# Tuning a nanobody against single-stranded DNA-binding protein

Our target was single-stranded DNA-binding protein: MNDIKLLGRLTGNPELKQSASGRVYAWFTVAVPRQNNREEADFIRCVAFDKLAQAIAQHCGKGRQVLAHGRLQVSTSTDAATQQTRYHHTVVVSNTHFLHDPNRATAAA

Our starting nanobody, numbered sequentially rather than by an antibody scheme, was: AVQLQASGGGFVQPGGSLRLSCAASGFTSSDIIIGWFRQAPGKEREFVSAIRWNSSILYYADSVKGRFTISRDNSKNTVYLQMNSLRAEDTATYYCAALEGDPDMWMFAELYDYWGQGTQVTVSS

Backbone model:
Amino acid sequence: MNDIKLLGRLTGNPELKQSASGRVYAWFTVAVPRQNNREEADFIRCVAFDKLAQAIAQHCGKGRQVLAHGRLQVSTSTDAATQQTRYHHTVVVSNTHFLHDPNRATAAA
Amino acid sequence: AVQLQASGGGFVQPGGSLRLSCAASGFTSSDIIIGWFRQAPGKEREFVSAIRWNSSILYYADSVKGRFTISRDNSKNTVYLQMNSLRAEDTATYYCAALEGDPDMWMFAELYDYWGQGTQVTVSS
């Protein structure tokens, strides 16, 4: 079983993109506060596809609180010049609940 | 338009090696990713490895890290996948593909804009 739930806020505005084959996707990062130190956060890289990507890009901006459901995708990169290895963790989001939007309150003023 | 030609597949015994080649042409951006994907019968296409064209950054799926090495020869516009310590589960059709645009999406086959014809790799005793 690979099931991830994230409650946090977007660190920036998602950008809606489209592949050459027409598939729509959106890349975004969710800041999840740590339970034992709310001044710290885990920054979780996320991707969404299709209609969900459209909804996230249309309704979310920096600071938007979301509850995201998805799966964890793990991959590795290596810098051949330095031989340094990095692990990449991406949540492939399958469902999202859009919660508090601080920018709507600001924009509506 | 980007054109991709994969080659180098074949039949090999477990523990053996093969080198796949992907000749690429027609790209106009220096910010392109060439990726290898594979698909076994009855399974979804999965990410294997990728390389950013003008970077030293290499990407590997966990299942192949330490066994496969991706490289490129810019003078030949060719990407290589050196596959060592091959296992039966590596049996698949291998595809090379190109991603223009967002380099952070290297692991998702659905976002690659251009695809080559597949080359078969069969690992069996």
């Amino acid at each position: 079983m690979n099931d991830i739930k994230l409650l946090g806020r977007l660190t920036g505005n998602p950008e809606l993109k489209q592949s050459a084959s027409g598939r729509v996707y959106a890349w975004f990062t969710v800041a999840v506060p740590r339970q034992n130190n709310r001044e710290e956060a885990d920054f979780i890289r996320c991707v969404a596809f299709d209609k969900l990507a459209q909804a996230i890009a249309q309704h979310c901006g920096k600071g938007r609180q979301v509850l995201a459901h998805g799966r964890l995708q793990v991959s590795t990169s290596t810098d051949a010049a330095t031989q340094q290895t990095r692990y990449h963790h991406t949540v492939v989001v399958s469902n999202t609940h859009f919660l508090h939007d601080p920018n709507r309150a600001t924009a509506a003023a | 338009a980007v054109q991709l030609q994969a080659s180098g597949g074949g039949f090999v015994q477990p523990g053996g090696s093969l080198r796949l080649s992907c000749a690429a042409s027609g790209f106009t951006s220096s910010d392109i990713i060439i990726g290898w994907f594979r698909q076994a019968p009855g399974k979804e296409r999965e990410f294997v490895s990728a390389i950013r064209w003008n970077s030293s950054i290499l990407y590997y799926a966990d299942s192949v890290k330490g066994r496969f090495t991706i490289s490129r020869d810019n003078s030949k516009n060719t990407v290589y996948l050196q596959m060592n310590s091959l296992r039966a589960e590596d049996t698949a059709t291998y595809y090379c593909a190109a991603l223009e645009g967002d380099p952070d999406m290297w692991m998702f086959a659905e976002l690659y804009d251009y695809w080559g014809q597949g080359t078969q790799v069969t690992v069996s005793s």

Every structure and every verdict on binding here came from computation, not from experiment.

## 1. D104I

Seemingly, the D104I mutant had lower predicted affinity than the starting design, which remained the current lead. In the binder's CDR3 loop, D104 had rested against target W27. The mutant could not be placed on the target reliably, so we had no new contacts to explain the loss.

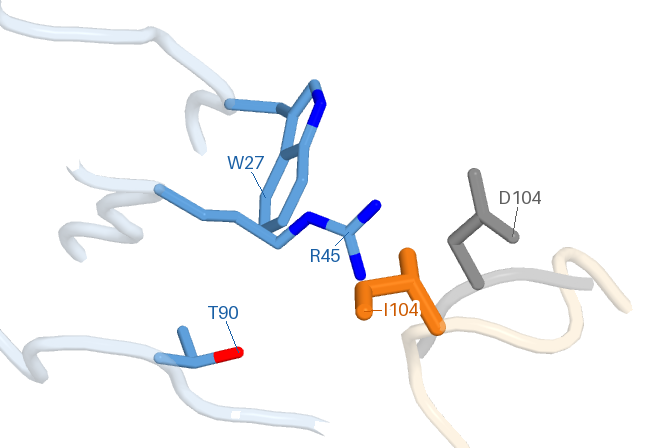
D104I near target W27, R45 and T90, with the old side chain gray, the new one orange and target residues blue. Each close-up shows one of several predicted models, with close polar atoms joined by dashes; a bond that most other predictions lack is treated as absent in the text.

## 2. L111G

Grafting L111G onto the current lead greatly improved its predicted grip, and we carried the mutation forward. This CDR3 leucine had packed against target Y25 and F49, whereas glycine only grazed S19 and Y25. But consider its binder neighbors: E110 gained packing on target F49, and E110 and Y112 made backbone hydrogen bonds to target S19 and S21, respectively. Removing the side chain perhaps let the loop settle more snugly.

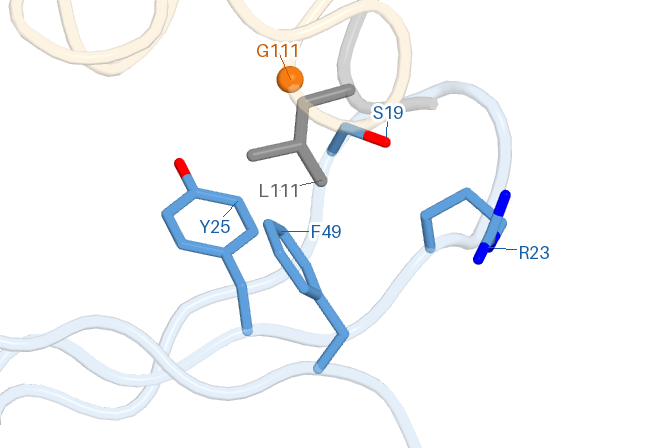
L111G beside target S19, R23, Y25 and F49.

## 3. S56V+M105L

The affinity of S56V+M105L was estimated to be far below the current lead's. In CDR2, V56 kept the backbone hydrogen bond with target A80 but lost serine's bond to D79. In CDR3, L105 touched target Y25, W27 and F49, as methionine had. Binder D102 also lost its salt bridge to target K17. This mutant alone could not tell us which mutation was responsible.

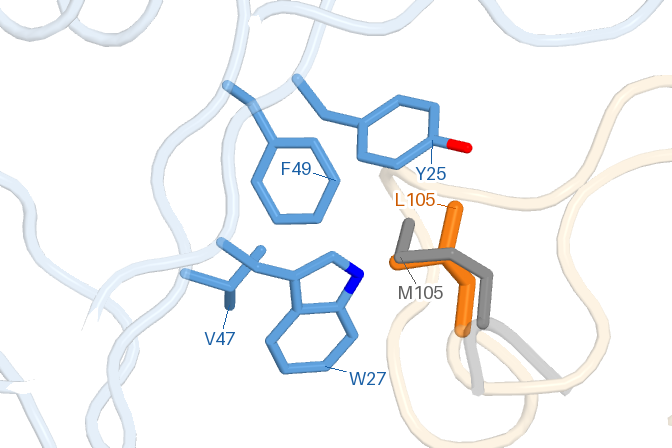
M105L among target Y25, W27, V47 and F49.

## 4. M105L

By itself, M105L also appeared to bind far more weakly than the current lead in the prediction. Leucine met the same target aromatics, yet binder E110 and Y112 lost their backbone bonds to target S19 and S21, while binder D113 gained bonds to both. The contacts did not readily explain so large a drop. Possibly flexible methionine fitted among the rings in a way branched leucine could not.

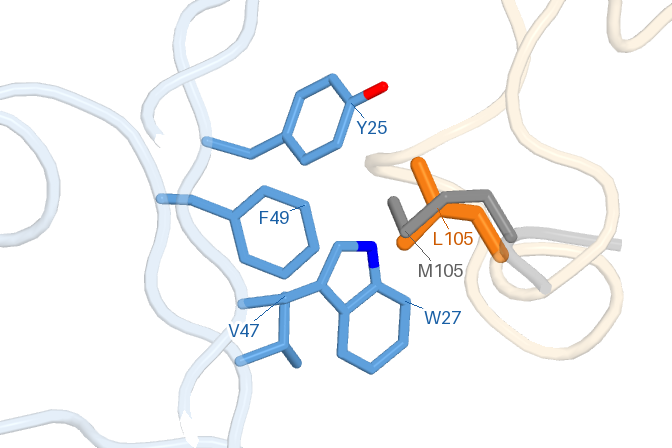
M105L alone, with target Y25, W27, V47 and F49.

## 5. F108S

Introducing F108S loosened the current lead's modelled grip. This CDR3 phenylalanine had covered target V47, F49, Q73 and V92, a mostly hydrophobic patch. Serine offered just a hydrogen bond to Q73, probably too little to repay the lost packing. The salt bridge from binder D102 to target K17 disappeared as well.

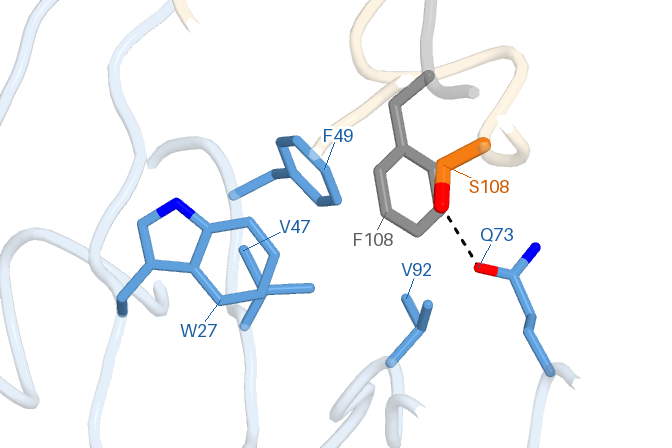
F108S facing target W27, V47, F49, Q73 and V92.

## 6. D113Y

The D113Y mutant's affinity was estimated to be lower than the current lead's. Late in CDR3, aspartate had hydrogen-bonded to the backbone of target A20. Tyrosine simply lay against A20 and S21, and binder Y112 lost its backbone bond to that serine. This target loop seemed to favor a small polar partner over extra bulk.

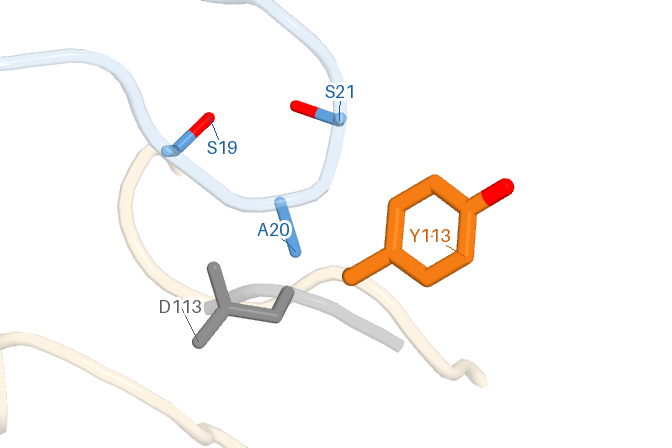
D113Y next to target S19, A20 and S21.

## 7. L58F+E110L

Predicted affinity apparently fell with L58F+E110L, compared with the current lead. In CDR2, F58 preserved the backbone bond with target T78 and added packing there. In CDR3, L110 still touched target R23 and F49, but the backbone bonds from binder positions 110 and 112 to target S19 and S21 were gone. Those losses may have mattered, though neither mutation was tested separately.

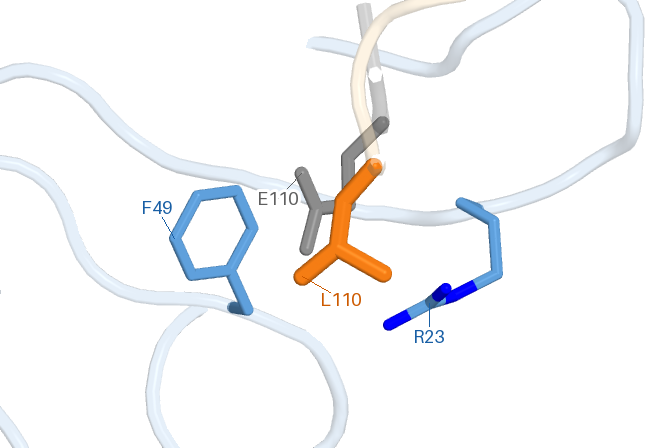
E110L alongside target R23 and F49.

## 8. Y112F

Grafting Y112F onto the current lead left its predicted grip essentially unchanged, so tyrosine stayed. Either residue at this CDR3 position bonded to target S21 through its backbone, an interaction that had no need of the tyrosine hydroxyl.

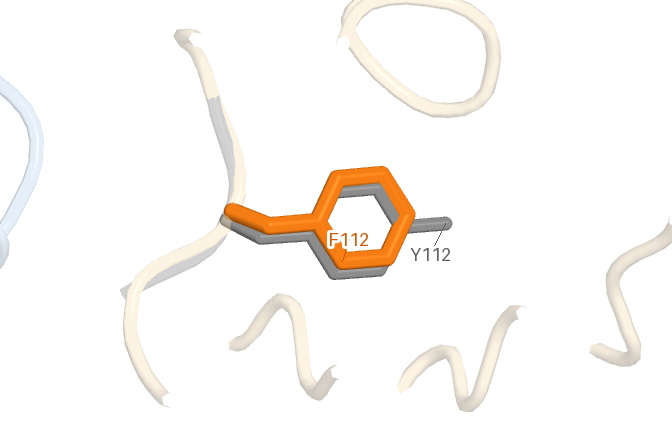
Y112F, with no target residue near enough to be drawn.

## 9. Y59H+F108Y

For Y59H+F108Y, estimated affinity was lower than the current lead's. In CDR2, H59 stayed against target S77 and added a hydrogen bond to the backbone of T76. In CDR3, Y108 retained target F49 and V92 but let go of V47 and Q73, and binder W106 came away from target H88. The lost packing may have outweighed the new bond, but we could not blame either mutation individually.

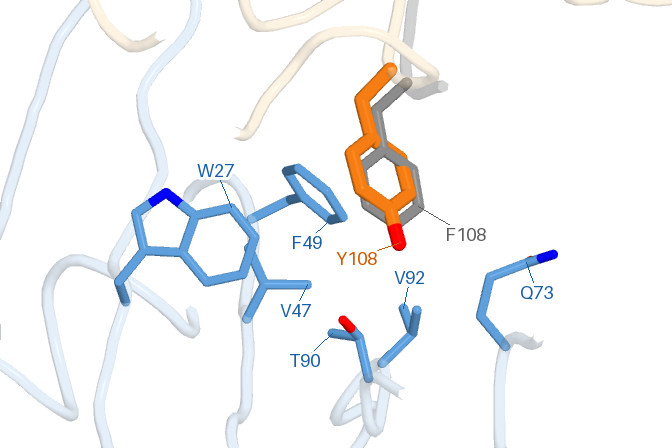
F108Y near target W27, V47, F49, Q73, T90 and V92.

## 10. M107I

Seemingly, M107I had about the same predicted affinity as the current lead, and it was not kept. This CDR3 methionine had only brushed target S75, while isoleucine leaned on Q73. Exchanging one modest contact for another appeared to matter little.

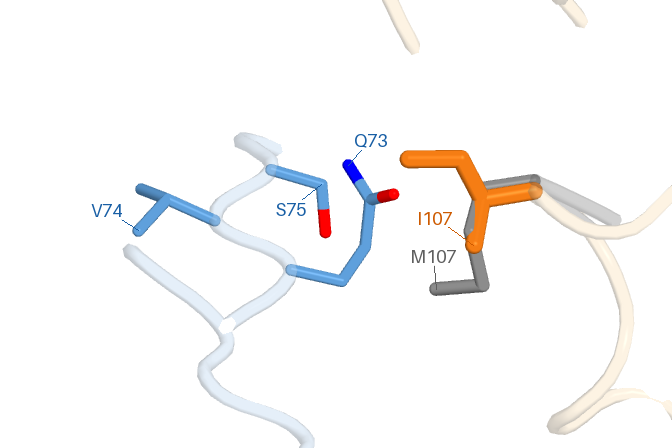
M107I beside target Q73, V74 and S75.

## 11. D104R+W106H

Adding D104R+W106H improved the modelled grip, and this double CDR3 mutant became the current lead. Binder D104 had formed a salt bridge with target R45. With the charge reversed, R104 paired with target E15 instead and still packed on W27, despite the positive K17 nearby.

Binder H106 kept tryptophan's contact with target H88 and replaced packing on S75 with a hydrogen bond, a natural match for a serine. Elsewhere, binder D102 bonded to target Y25 and binder M107 gained a backbone bond to target Q73, although the backbone bonds to target S19 and S21 were lost. The new polar pairings plausibly helped, but the credit belonged to both mutations together.

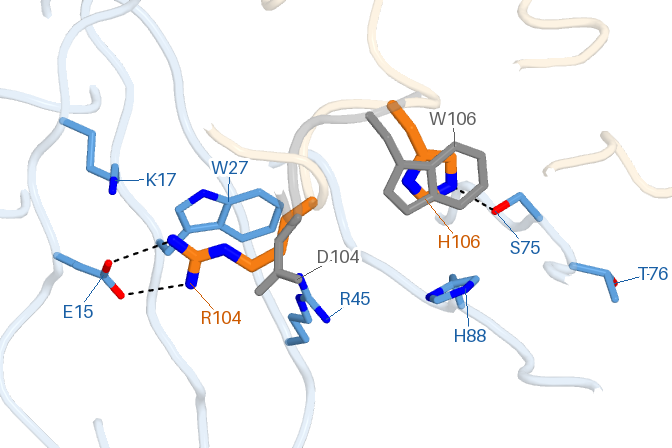
D104R+W106H with target E15, K17, W27, R45, S75, T76 and H88.

## 12. L58T

The L58T mutant's affinity was estimated to be close to the current lead's, and leucine stayed. Both residues made the same backbone-to-backbone bond from CDR2 to target T78, which suggested that the main chain did the work here. Binder S56 gained a bond to the backbone of target A81, while framework residue D62 lost one to target T76.

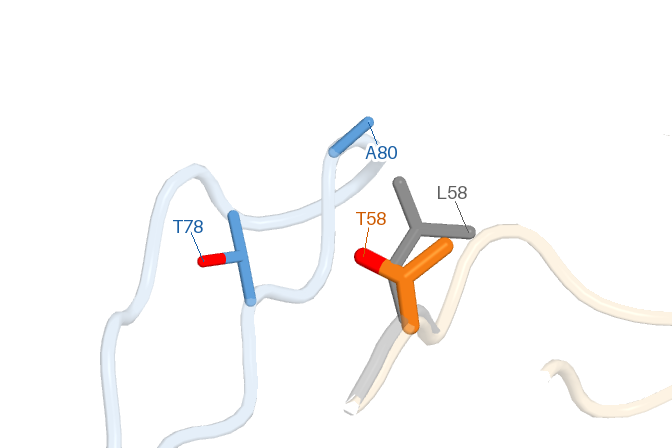
L58T next to target T78 and A80.

## 13. S56G+D102G

With S56G+D102G, predicted affinity appeared far lower than the current lead's. Binder S56 had hydrogen-bonded to target D79 and A80, and binder D102 to target Y25 and W27. No trustworthy bound arrangement emerged for the mutant. Stripping polar side chains from two loops while making both more flexible could have been costly, but that remained a guess.

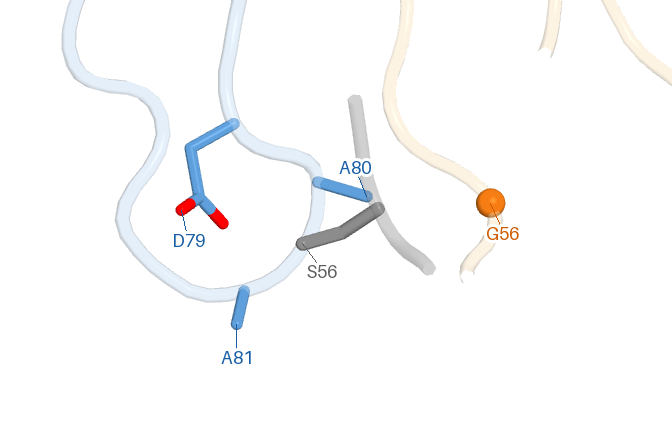
S56G near target D79, A80 and A81.

## 14. S56I

Putting S56I into the current lead left its computed grip about the same, so serine remained. Isoleucine gave up the hydrogen bond to target D79 but kept the backbone bond and packing with A80. Notice what that implied: the bond to D79 was probably dispensable, at least in this background.

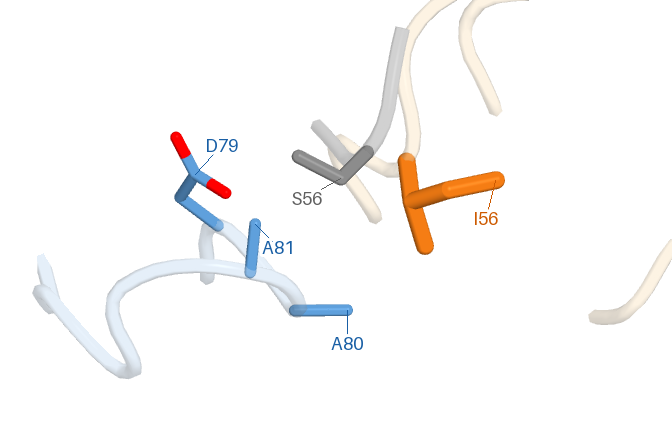
S56I beside target D79, A80 and A81.

## 15. F108H

The F108H mutant's affinity was estimated to be higher than the current lead's, and it took over as lead. By this stage, binder F108 lay against target Q73, T90 and V92. Histidine gave up V92, kept the other two and added a hydrogen bond to Q73. Binder E100 also reached target A20, and binder E110 traded packing on target R23 for a backbone bond.

Recall that serine here had also bonded to Q73, yet fared worse in an earlier lead. Histidine's advantage may have been that it supplied both the bond and a ring for packing.

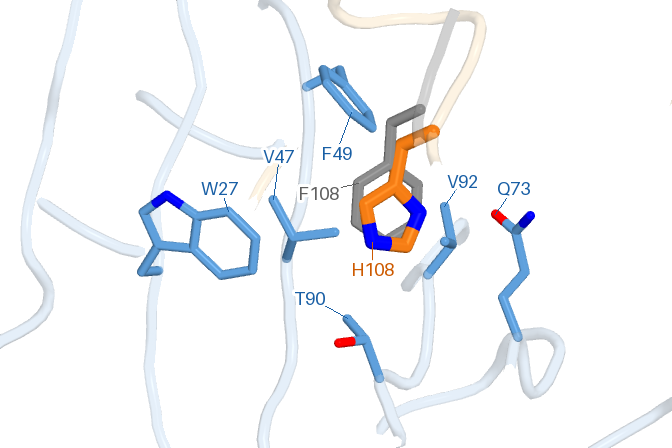
F108H facing target W27, V47, F49, Q73, T90 and V92.

## 16. E110F

Seemingly, E110F only matched the current lead in predicted affinity, and it was set aside. Binder E110 had touched target F49 and made a backbone bond to R23. Phenylalanine kept both interactions and spread across target R23, V24, Y25 and D50. Binder D113 gained a salt bridge to target R23, while binder E100 left target A20. The contacts did not explain why the wider footprint brought no benefit.

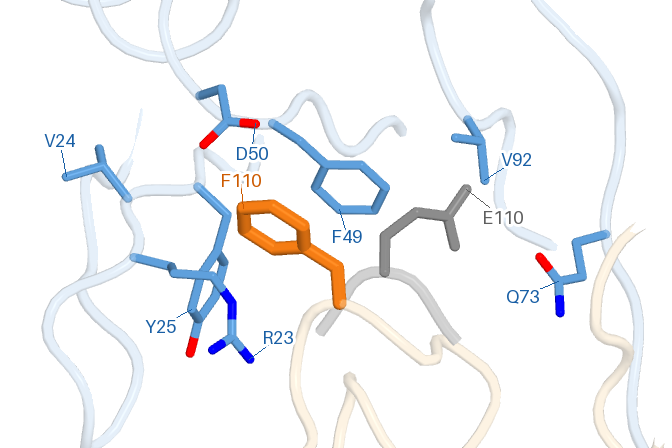
E110F among target R23, V24, Y25, F49 and D50.

## 17. E110Y

Grafting E110Y onto the current lead left its predicted grip much as it was, so glutamate stayed. Tyrosine packed on target R23, Y25, F49 and D50, and exchanged the backbone bond to R23 for bonds to the backbones of V24 and D50. Once again, an aromatic ring at this CDR3 position added contacts without a clear return.

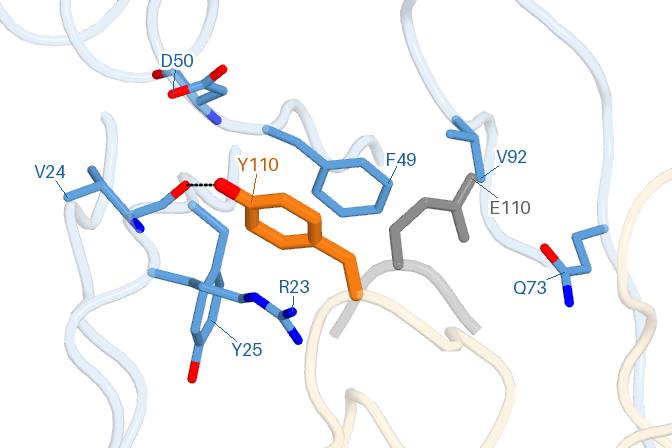
E110Y alongside target R23, V24, Y25, F49 and D50.

## 18. M107T+H108Y

The affinity of M107T+H108Y was estimated to be far lower than that of the current lead, which we retained. Binder M107 had by now stretched along target Q73, V74, S75 and H88, with a backbone bond to Q73; the shorter threonine merely skimmed Q73 and S75. Binder Y108 packed on target V47, F49, Q73 and V92 but lacked histidine's hydrogen bond. Losing both bonds to Q73 was a plausible cause, though the mutations' effects could not be separated.

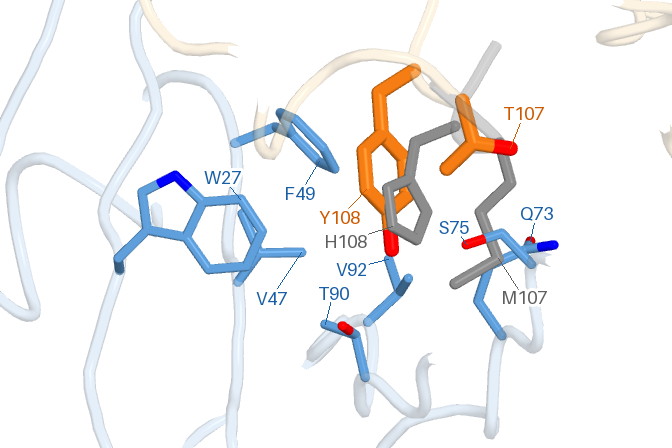
M107T+H108Y with target W27, V47, F49, Q73, S75, T90 and V92.

## What the predictions favored

The best design overall carried L111G+D104R+W106H+F108H and was predicted to bind far better than the starting nanobody, with a confidently modelled interface.

Its sequence was: AVQLQASGGGFVQPGGSLRLSCAASGFTSSDIIIGWFRQAPGKEREFVSAIRWNSSILYYADSVKGRFTISRDNSKNTVYLQMNSLRAEDTATYYCAALEGDPRMHMHAEGYDYWGQGTQVTVSS

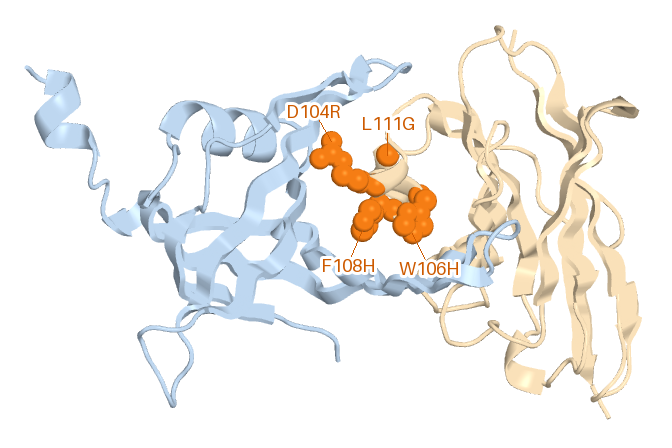
The whole final complex, with the target pale blue, the binder pale orange and side chains that differ from the start as orange spheres.

So what did this target want from a binder? In the models, one part of the interface ran through the main chain, with binder S56, L58 and Y60 pairing with the backbones of target A80, T78 and T76. Isoleucine at 56 and threonine at 58 each preserved that pairing and were tolerated.

The clearer side-chain preferences lay in CDR3. The predictions favored flexible methionine at 105 against target Y25, W27 and F49, and glycine over leucine at 111. Around that center they favored polar residues that could also pack: histidine at 108 for target Q73 and T90, aspartate at 113 for the target's S19 to S21 stretch and, as a pair, arginine at 104 and histidine at 106 for target E15 and S75. Binder D102 engaged target K17, Y25 and W27, and binder M107 lay along target Q73 to S75, although neither was shown to be essential by itself.

The single changes to avoid, by these predictions, were leucine at 105 above all, then isoleucine at 104, serine at 108 and tyrosine at 113. Glycines at 56 and 102 together also fared badly, as did L58F+E110L and both combinations with tyrosine at 108. And aromatic rings at 110 showed us that touching more of the target was not enough to raise predicted affinity.